Mutating a minibinder against a putative pre-16S rRNA nuclease

The target is a bacterial putative pre-16S rRNA nuclease.

Target sequence: MADAGGTPTPQWVVRLLGIDFGFARIGAAVTDDAVGLPSPLPALSASGKLKSDAVAVAALAKRQEADKIVLGLPLEDGQEGRMARVMRQLGGHLQAAGLVVDYVDETLTSVEAEGVLLGTGMKASERRKVRDGEAACRILERYLDR

Starting minibinder sequence: DLKRKLRRTVREEEESLEELEEISKDRRGLRKLRRKIEGFAYVVLDIEQEEEISDEEEDELERYLKEIRDGFIEIRRQ

Modelled complex:
């Protein structure tokens, strides 16, 4: 059993996939909970059909070997409304597919760096890609700080 | 197919917003418009999962569409 080439992975390390759901694009990021430094992933295209989008997220979770999916839960006036209900339905589809899901309130987690990114001369499409990944990273950071 | 038309409308609104974000400096107005489009998109996600569209949802859609159109007009005047 001697391990000549590596360090054993602790069994309590949890690899997290953070998801910032959007109608056209799904932002994503990964981290190990012991490290706490999220890395953005390329966004997925979204279909506007929640079950199909859940399949895409589940496939990403498998590719990334994620132990848990963390969904941003958007609030409306500080309360759960339609947006949060839809996100819980997405989470339900993922749970039905056998995945572990948790939620994080998105109060003040939206990417509001758009003005700064505009100052860089970056095209809107490029800014959106950066914004999507950063929002997913913020979701994971908030989850880890809770 | 009304559901498909609604999904297309969301995407067209998002594309138009992206174009407007390239030329407008009205950050507050753009954020408000983005929130309206997002609200509309979530109604569409609900409707996609439903067999029938309720009268309340039809009224909601009409209000969103009017408010979004008005938002685009207001920002473009600047």
């Amino acid at each position: 059993m001697a391990d000549a080439g590596g360090t054993p992975t602790p069994q309590w390390v949890v690899r997290l996939l953070g998801i910032d759901f959007g109608f056209a694009r799904i932002g994503a990021a990964v981290t190990d909970d012991a490290v706490g430094l999220p890395s953005p992933l390329p966004a997925l295209s979204a279909s506007g059909k929640l079950k199909s989008d859940a399949v895409a997220v589940a496939a990403l979770a498998k590719r990334q070997e994620a132990d848990k999916i963390v969904l941003g839960l958007p609030l409306e006036d500080g309360q759960e409304g339609r947006m949060a209900r839809v996100m819980r339905q997405l989470g339900g589809h993922l749970q039905a597919a056998g995945l572990v899901v948790d939620y994080v309130d998105e109060t003040l987690t939206s990417v509001e760096a758009e003005g700064v990114l505009l100052g860089t001369g970056m095209k809107a499409s490029e800014r959106r890609k950066v914004r999507d990944g950063e929002a997913a990273c913020r979701i994971l950071e908030r989850y880890l700080d809770r | 197919d009304l559901k498909r038309k609604l999904r297309r409308t969301v995407r067209e609104e998002e594309e138009s917003l992206e174009e407007l974000e390239e030329i407008s400096k009205d950050r507050r107005g753009l954020r408000k418009l983005r929130r309206k489009i997002e609200g509309f998109a979530y109604v569409v996600l609900d409707i996609e999962q439903e067999e029938e569209i309720s009268d309340e949802e039809e009224d909601e859609l009409e209000r969103y569409l009017k408010e979004i159109r008005d938002g685009f007009i207001e920002i473009r005047r600047q």

Every structure and binding outcome here is a computed prediction, with no measured affinities behind it.

The first mutant is R7→W + E48→R. In the binder's first helix, R7 rests against target F23 and G48, close to the like charge of target K49, which the binder's loop residue E48 also touches. The pair is predicted to improve binding and becomes the running best. W7 lies against target F23, A46, S47 and G48, while R48 has no lasting contact. Binder E14 gains contacts with target F23, A24 and R25, though V44 and L45 lose F23 and R11 loses a backbone hydrogen bond. A broad, neutral ring probably suits this loop surface better than a positive charge, but the two mutations are not tested separately.

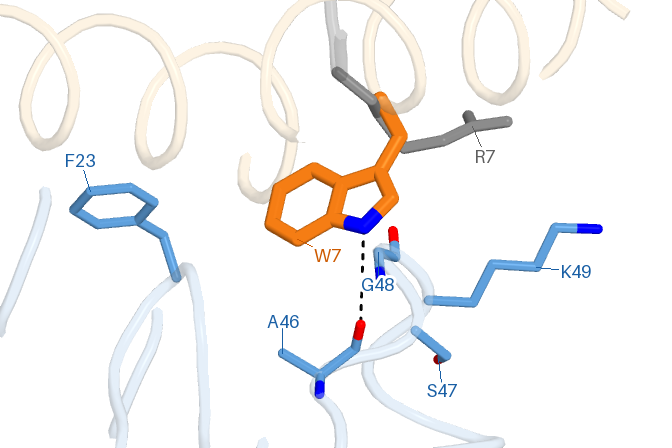
R7→W beside target F23, A46, S47, G48 and K49, with the old side chain gray, the new one orange and target residues blue. Throughout, dashed lines are the polar contacts of just the one model drawn; only those that persist from model to model count as bonds in the text.

Next comes W7→I + I37→V + E50→Y. W7 covers target F23 and A46 to G48, I37 in the second helix also touches F23, and loop residue E50 grazes target K49. This mutant ranks far worse and is dropped. It cannot be placed reliably on the target, so its contacts are unknown. Shrinking two side chains around F23 may leave that ring poorly covered.

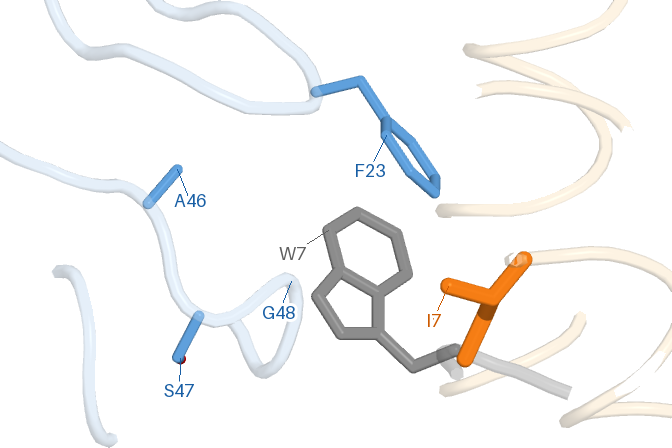
W7→I with target F23, A46, S47 and G48.

In E18→N + E22→K + A41→N, both first-helix glutamates start out in salt bridges with target R128. E18 also pairs with target R25, E22 hydrogen-bonds to the backbone of target S125, and A41 in the second helix touches target F23. Binding is predicted to diminish sharply, and no dependable complex emerges. Losing negative charge beside arginines is a plausible cause, as is crowding F23 with a larger, polar residue.

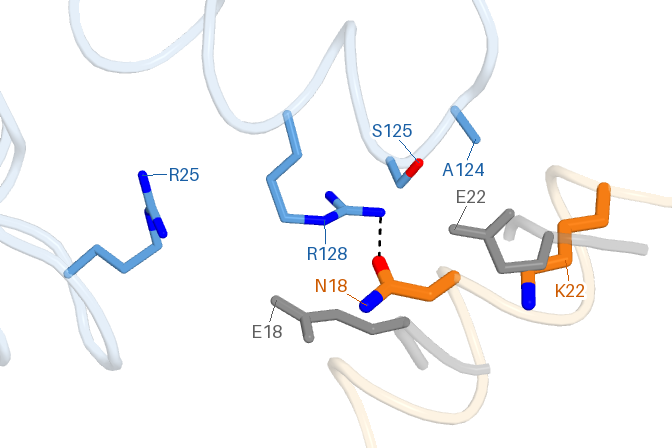
E18→N and E22→K near target R25, A124, S125 and R128.

E18→D + R27→K + E60→D keeps every charge. E18 bridges target R25 and R128, R27 in the second helix sits near target R127, and E60 in the third pairs with target R82. The mutant is predicted to bind more weakly and is set aside. D60 still holds R82 and K27 has no stable partner, but D18 reaches only R128, and binder E21 and E22 lose their bridges to that arginine. Aspartate is one carbon shorter than glutamate, so reach may matter at position 18 as well as charge.

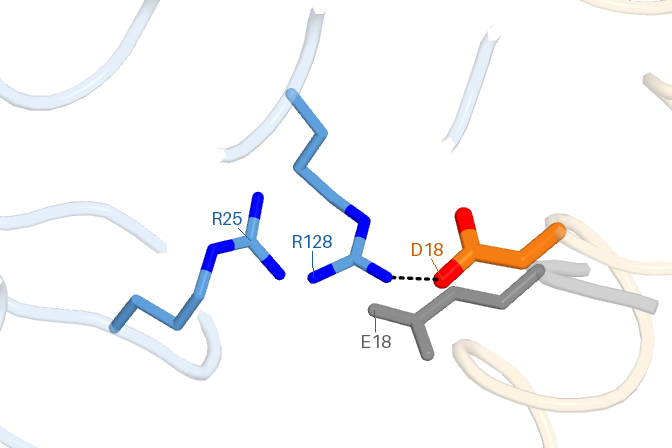
E18→D with target R25 and R128.

R11→E + E38→M + E50→D alters two glancing contacts, first-helix R11 with target A24 and A46, and E50 with target K49. E38, in the second helix, leans on target F23 and M83. Predicted binding is about unchanged, so the running best stays. M38 keeps the same neighbors, E11 only brushes A46, and D50 has no persistent contact. The charge at position 38 seems dispensable when a side chain of similar length fills the space.

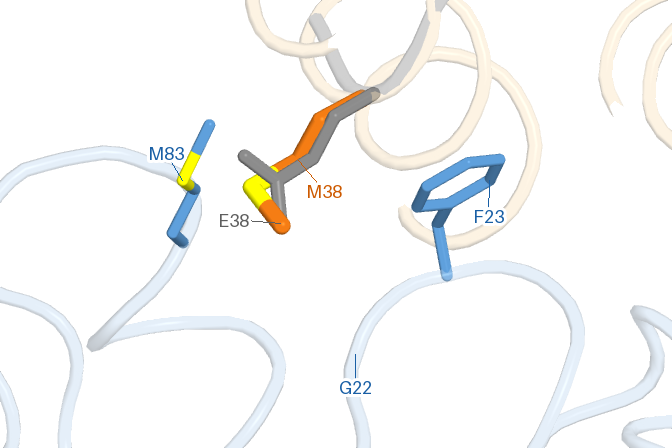
E38→M among target G22, F23 and M83.

With R11→K + E18→N + R34→V, the mutations fall on the lightly engaged R11, on E18 with its bridges to target R25 and R128, and on second-helix R34, which touches target F23 near the positive target R131. Together they are predicted to impair binding severely, leaving no trustworthy placement. Both mutants containing N18 fare this way, which suggests that the acid matters, although each carries other changes.

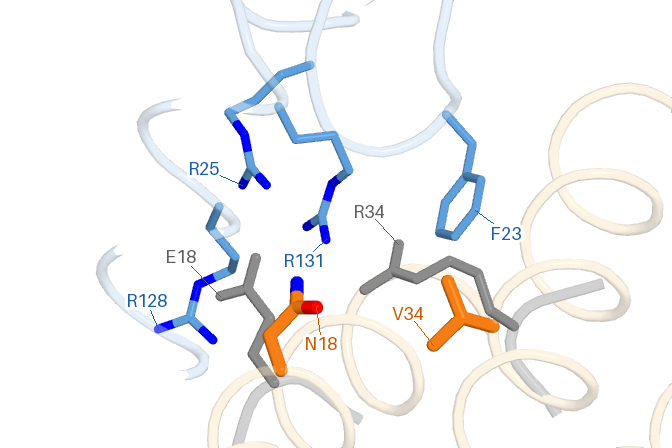
E18→N and R34→V laid onto the earlier design's pose, with target F23, R25, R128 and R131.

W7→L + E22→W + R27→E replaces the ring lying on target F23 and A46 to G48, the acid that engages target S125 and R128, and the arginine near target R127. The result ranks far worse, and its position on the target is uncertain. An acid near R127 could in principle help, but any gain is presumably outweighed by the smaller side chain at 7 or the bulky, uncharged one at 22.

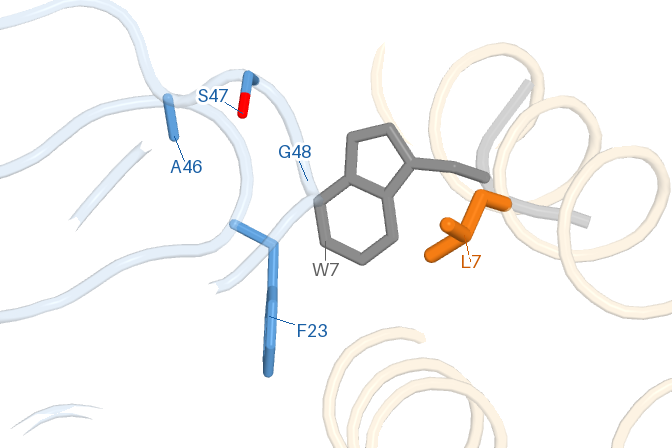
W7→L beside target F23, A46, S47 and G48.

The next mutant is W7→R + E14→R + D46→E. Along the helix from W7 and its loop contacts, E14 touches target F23 and A24 and pairs with target R25. Second-helix D46 bridges target R82 and R85, touches target V86 and hydrogen-bonds to target Q89. Much weaker binding is predicted, with no reliable structure to inspect. The starting design accommodates R7, so that reversal alone may not explain it. Repulsion between binder R14 and target R25 is a likely contributor.

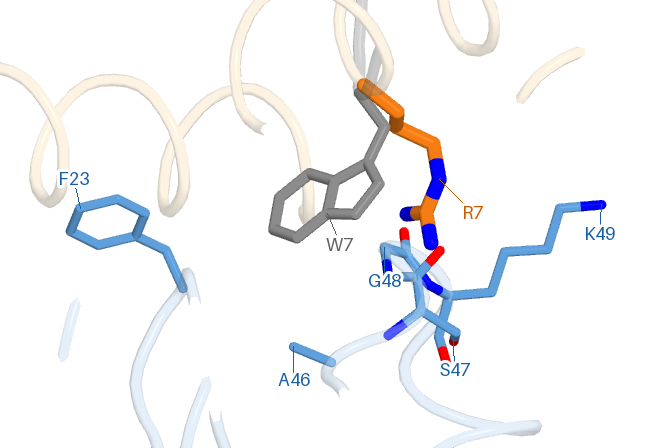
W7→R laid onto the earlier design's pose, with target F23, A46, S47, G48 and K49.

W7→R + E38→D + Y42→D combines the same reversal with two second-helix changes. E38 contacts target F23 and M83, and Y42 nestles against target R82, M83, V86 and M87. The modelled interface deteriorates greatly, to the point that no clear arrangement remains. Beyond the loss of tryptophan, short, charged aspartates are probably poor partners for this largely nonpolar patch.

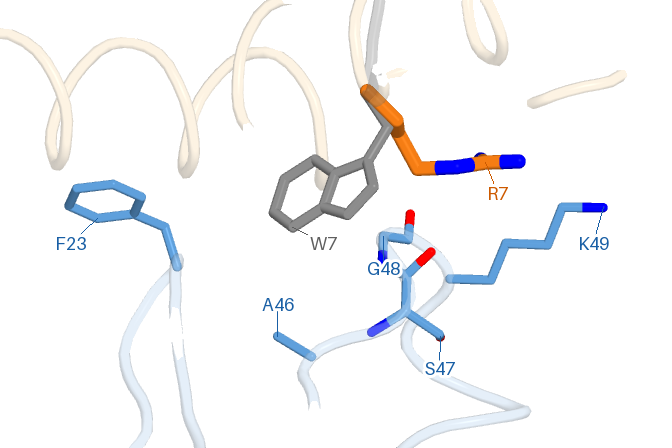
W7→R overlaid on the earlier design's pose, near target F23, A46, S47, G48 and K49.

In E22→D + Y42→F + Q49→N, E22 starts with its links to target S125 and R128, Y42 sits on the target helix carrying M83 and V86, and loop residue Q49 has no regular partner. This mutant is predicted to bind more tightly, and all three mutations join the running best. D22 keeps the R128 bridge, F42 contacts target F21, M83 and V86, and N49 stays free. Binder R11 also regains its hydrogen bond to the backbone of target A46. Dropping the hydroxyl may let the ring settle better among nonpolar neighbors, though its share of the gain is unknown.

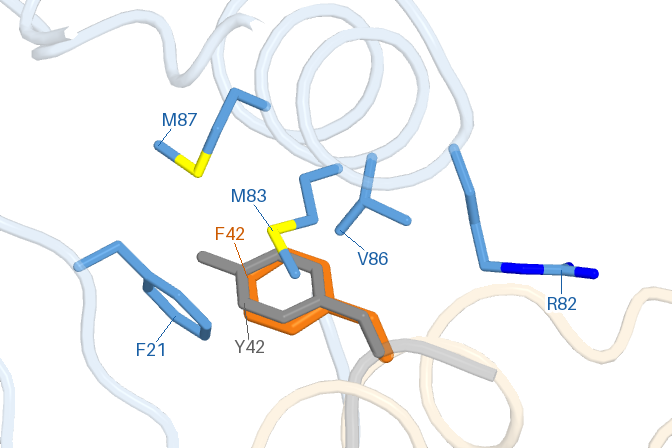
Y42→F with target F21, R82, M83, V86 and M87.

F42→N + L61→I changes that ring, which touches target F21, M83 and V86, along with a third-helix leucine that makes no sustained target contact. The pair is predicted to diminish binding greatly, and the complex can no longer be modelled with confidence. As with aspartate, a small polar residue at 42 probably leaves the hydrophobic patch uncovered, although I61 could also disturb the binder's own fold.

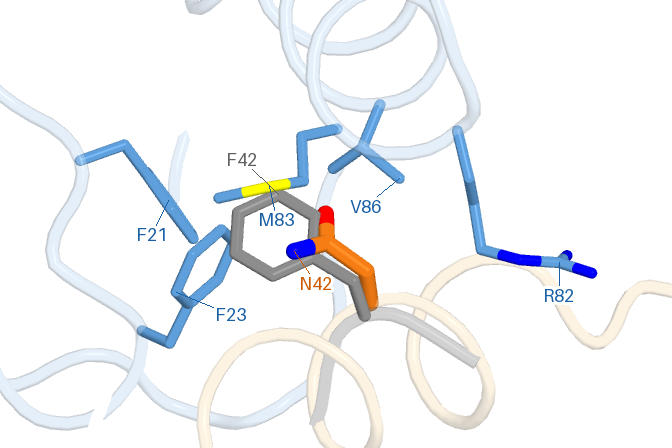
F42→N near target F21, F23, R82, M83 and V86.

Next is R11→L + D46→F. In the running best, R11 hydrogen-bonds to the backbone of target A24 and A46, while D46 engages target R82, R85, V86 and Q89. The mutant ranks far worse. L11 merely touches A24 and F46 only Q89, so the salt bridges and hydrogen bonds at both positions are gone. Binder W7 also loses target A46, and V10 loses target F23. Nonpolar bulk seems a poor substitute for these polar links, even with a new hydrogen bond from binder Y64 to target R82.

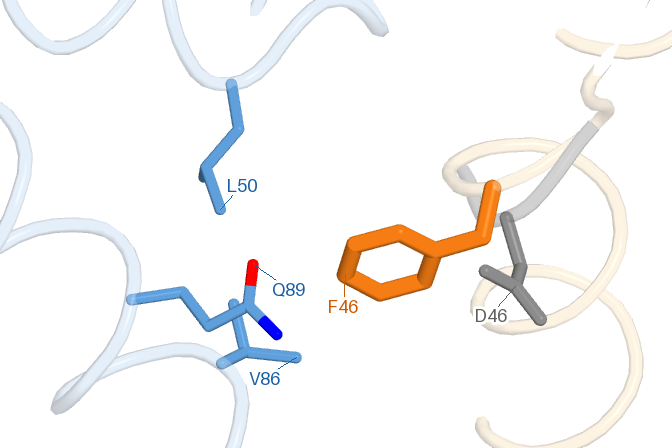
D46→F with target L50, V86 and Q89, the old binder laid onto the new pose.

W7→Q + R27→K swaps the arginine near target R127 and the tryptophan, which in this design both covers its loop patch and hydrogen-bonds to the backbone of target A46. Binding is predicted to be much weaker, with no convincing placement. An earlier mutant carrying K27 still forms a modelled complex, so suspicion falls mainly on Q7. Glutamine can donate a hydrogen bond but lacks the ring's wide, flat face.

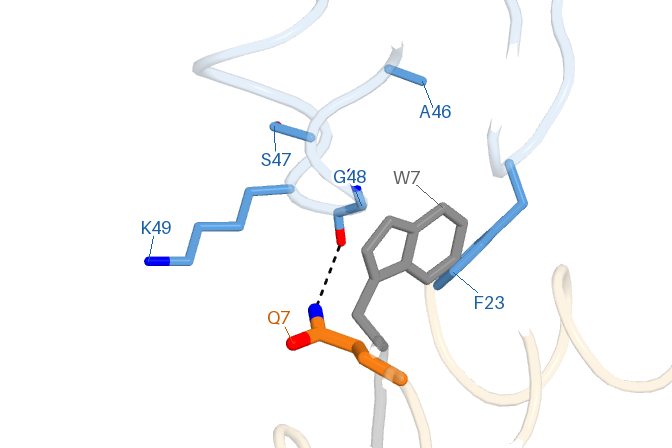
W7→Q beside target F23, A46, S47, G48 and K49.

E14→D + R34→Q + E38→M changes residues that all touch target F23. E14 also meets target A24 and R25, R34 lies near the like-charged target R131, and E38 contacts target M83. The combination is predicted to boost binding and becomes the running best. The F23 contacts survive, M38 keeps M83, and D14 bridges both target R25 and R128. Binder E21 gains links to target R127 and R131, while E18 gives up R25 and D22 gives up R128. Relief of repulsion at 34 and the rearranged salt bridges may both help. M38 earlier appears in a mutant with no net change, so its role is unclear.

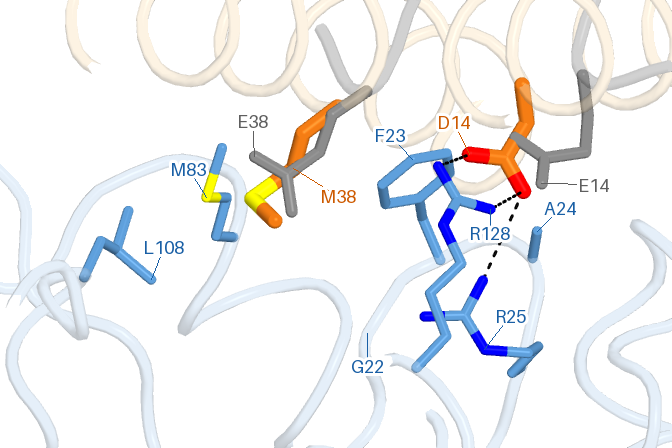
E14→D and E38→M with target G22, F23, A24, R25, M83, L108 and R128.

W7→R + M38→R + E50→Q acts on the tryptophan over target F23 and A46 to G48, the methionine against target F23 and M83, and the glutamate skimming target K49. It is predicted to impair binding heavily, and no credible complex results. Two added positive charges around F23 probably suit neither that nonpolar ring nor the basic residues nearby.

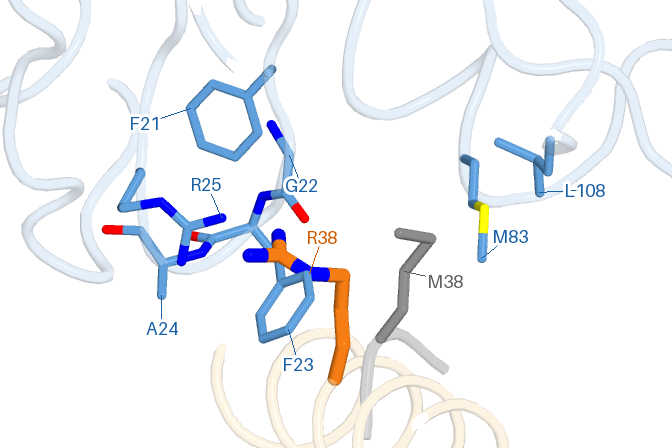
M38→R laid onto the earlier design's pose, with target F21, G22, F23, A24, R25, M83 and L108.

In E21→S + L45→S, first-helix E21 begins with salt bridges to target R128 and R131 and a backbone hydrogen bond with target R127. Second-helix L45 fits against target F21, G48, L50 and V86. The modelled interface deteriorates drastically, leaving the binder's placement unresolved. Serine is likely too small to do either job, though the two losses cannot be told apart.

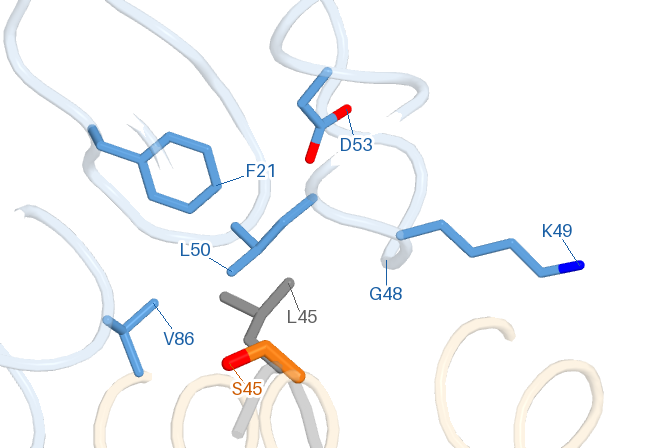
L45→S among target F21, G48, K49, L50, D53 and V86.

The best design overall carries R7→W + E14→D + E22→D + R34→Q + E38→M + Y42→F + E48→R + Q49→N. It ranks far better than the start, and its interface is predicted with confidence.

Final sequence: DLKRKLWRTVREEDESLEELEDISKDRRGLRKLQRKIMGFAFVVLDIRNEEEISDEEEDELERYLKEIRDGFIEIRRQ

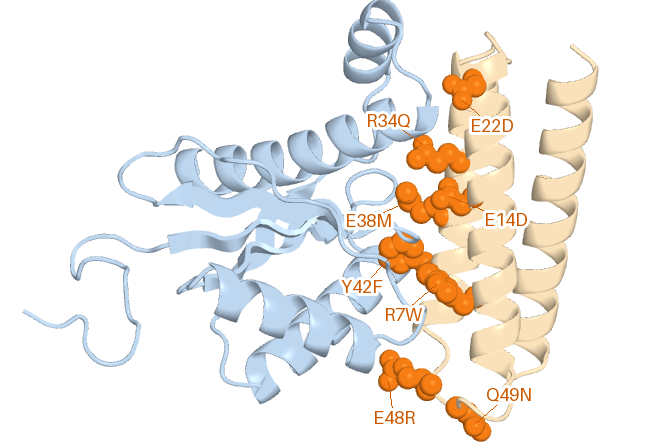
The whole final complex, with the target pale blue, the binder pale orange and side chains that differ from the start as orange spheres.

For this target, the predictions favor a nonpolar center flanked by acids. Binder W7 covers target F23 and the A46 to G48 loop, and V10, Q34, I37, M38 and A41 further surround F23 with uncharged side chains. An aromatic ring at binder position 42 and a leucine at 45 cover the adjoining hydrophobic patch around target F21, M83 and V86.

On one flank, binder D14, E18, E21 and D22 meet the target's R25, R127, R128 and R131. Aspartate serves at 14 and 22, while 18 appears to prefer the longer glutamate. On the other flank, binder D46 pairs with target R82 and R85, and E60 also holds R82.

The predictions argue against replacing W7, putting small polar residues at 42 or 45, removing the acids that face arginines, or adding positive charge around target F23. Because every mutant combines several changes, each of these single-position preferences remains an inference.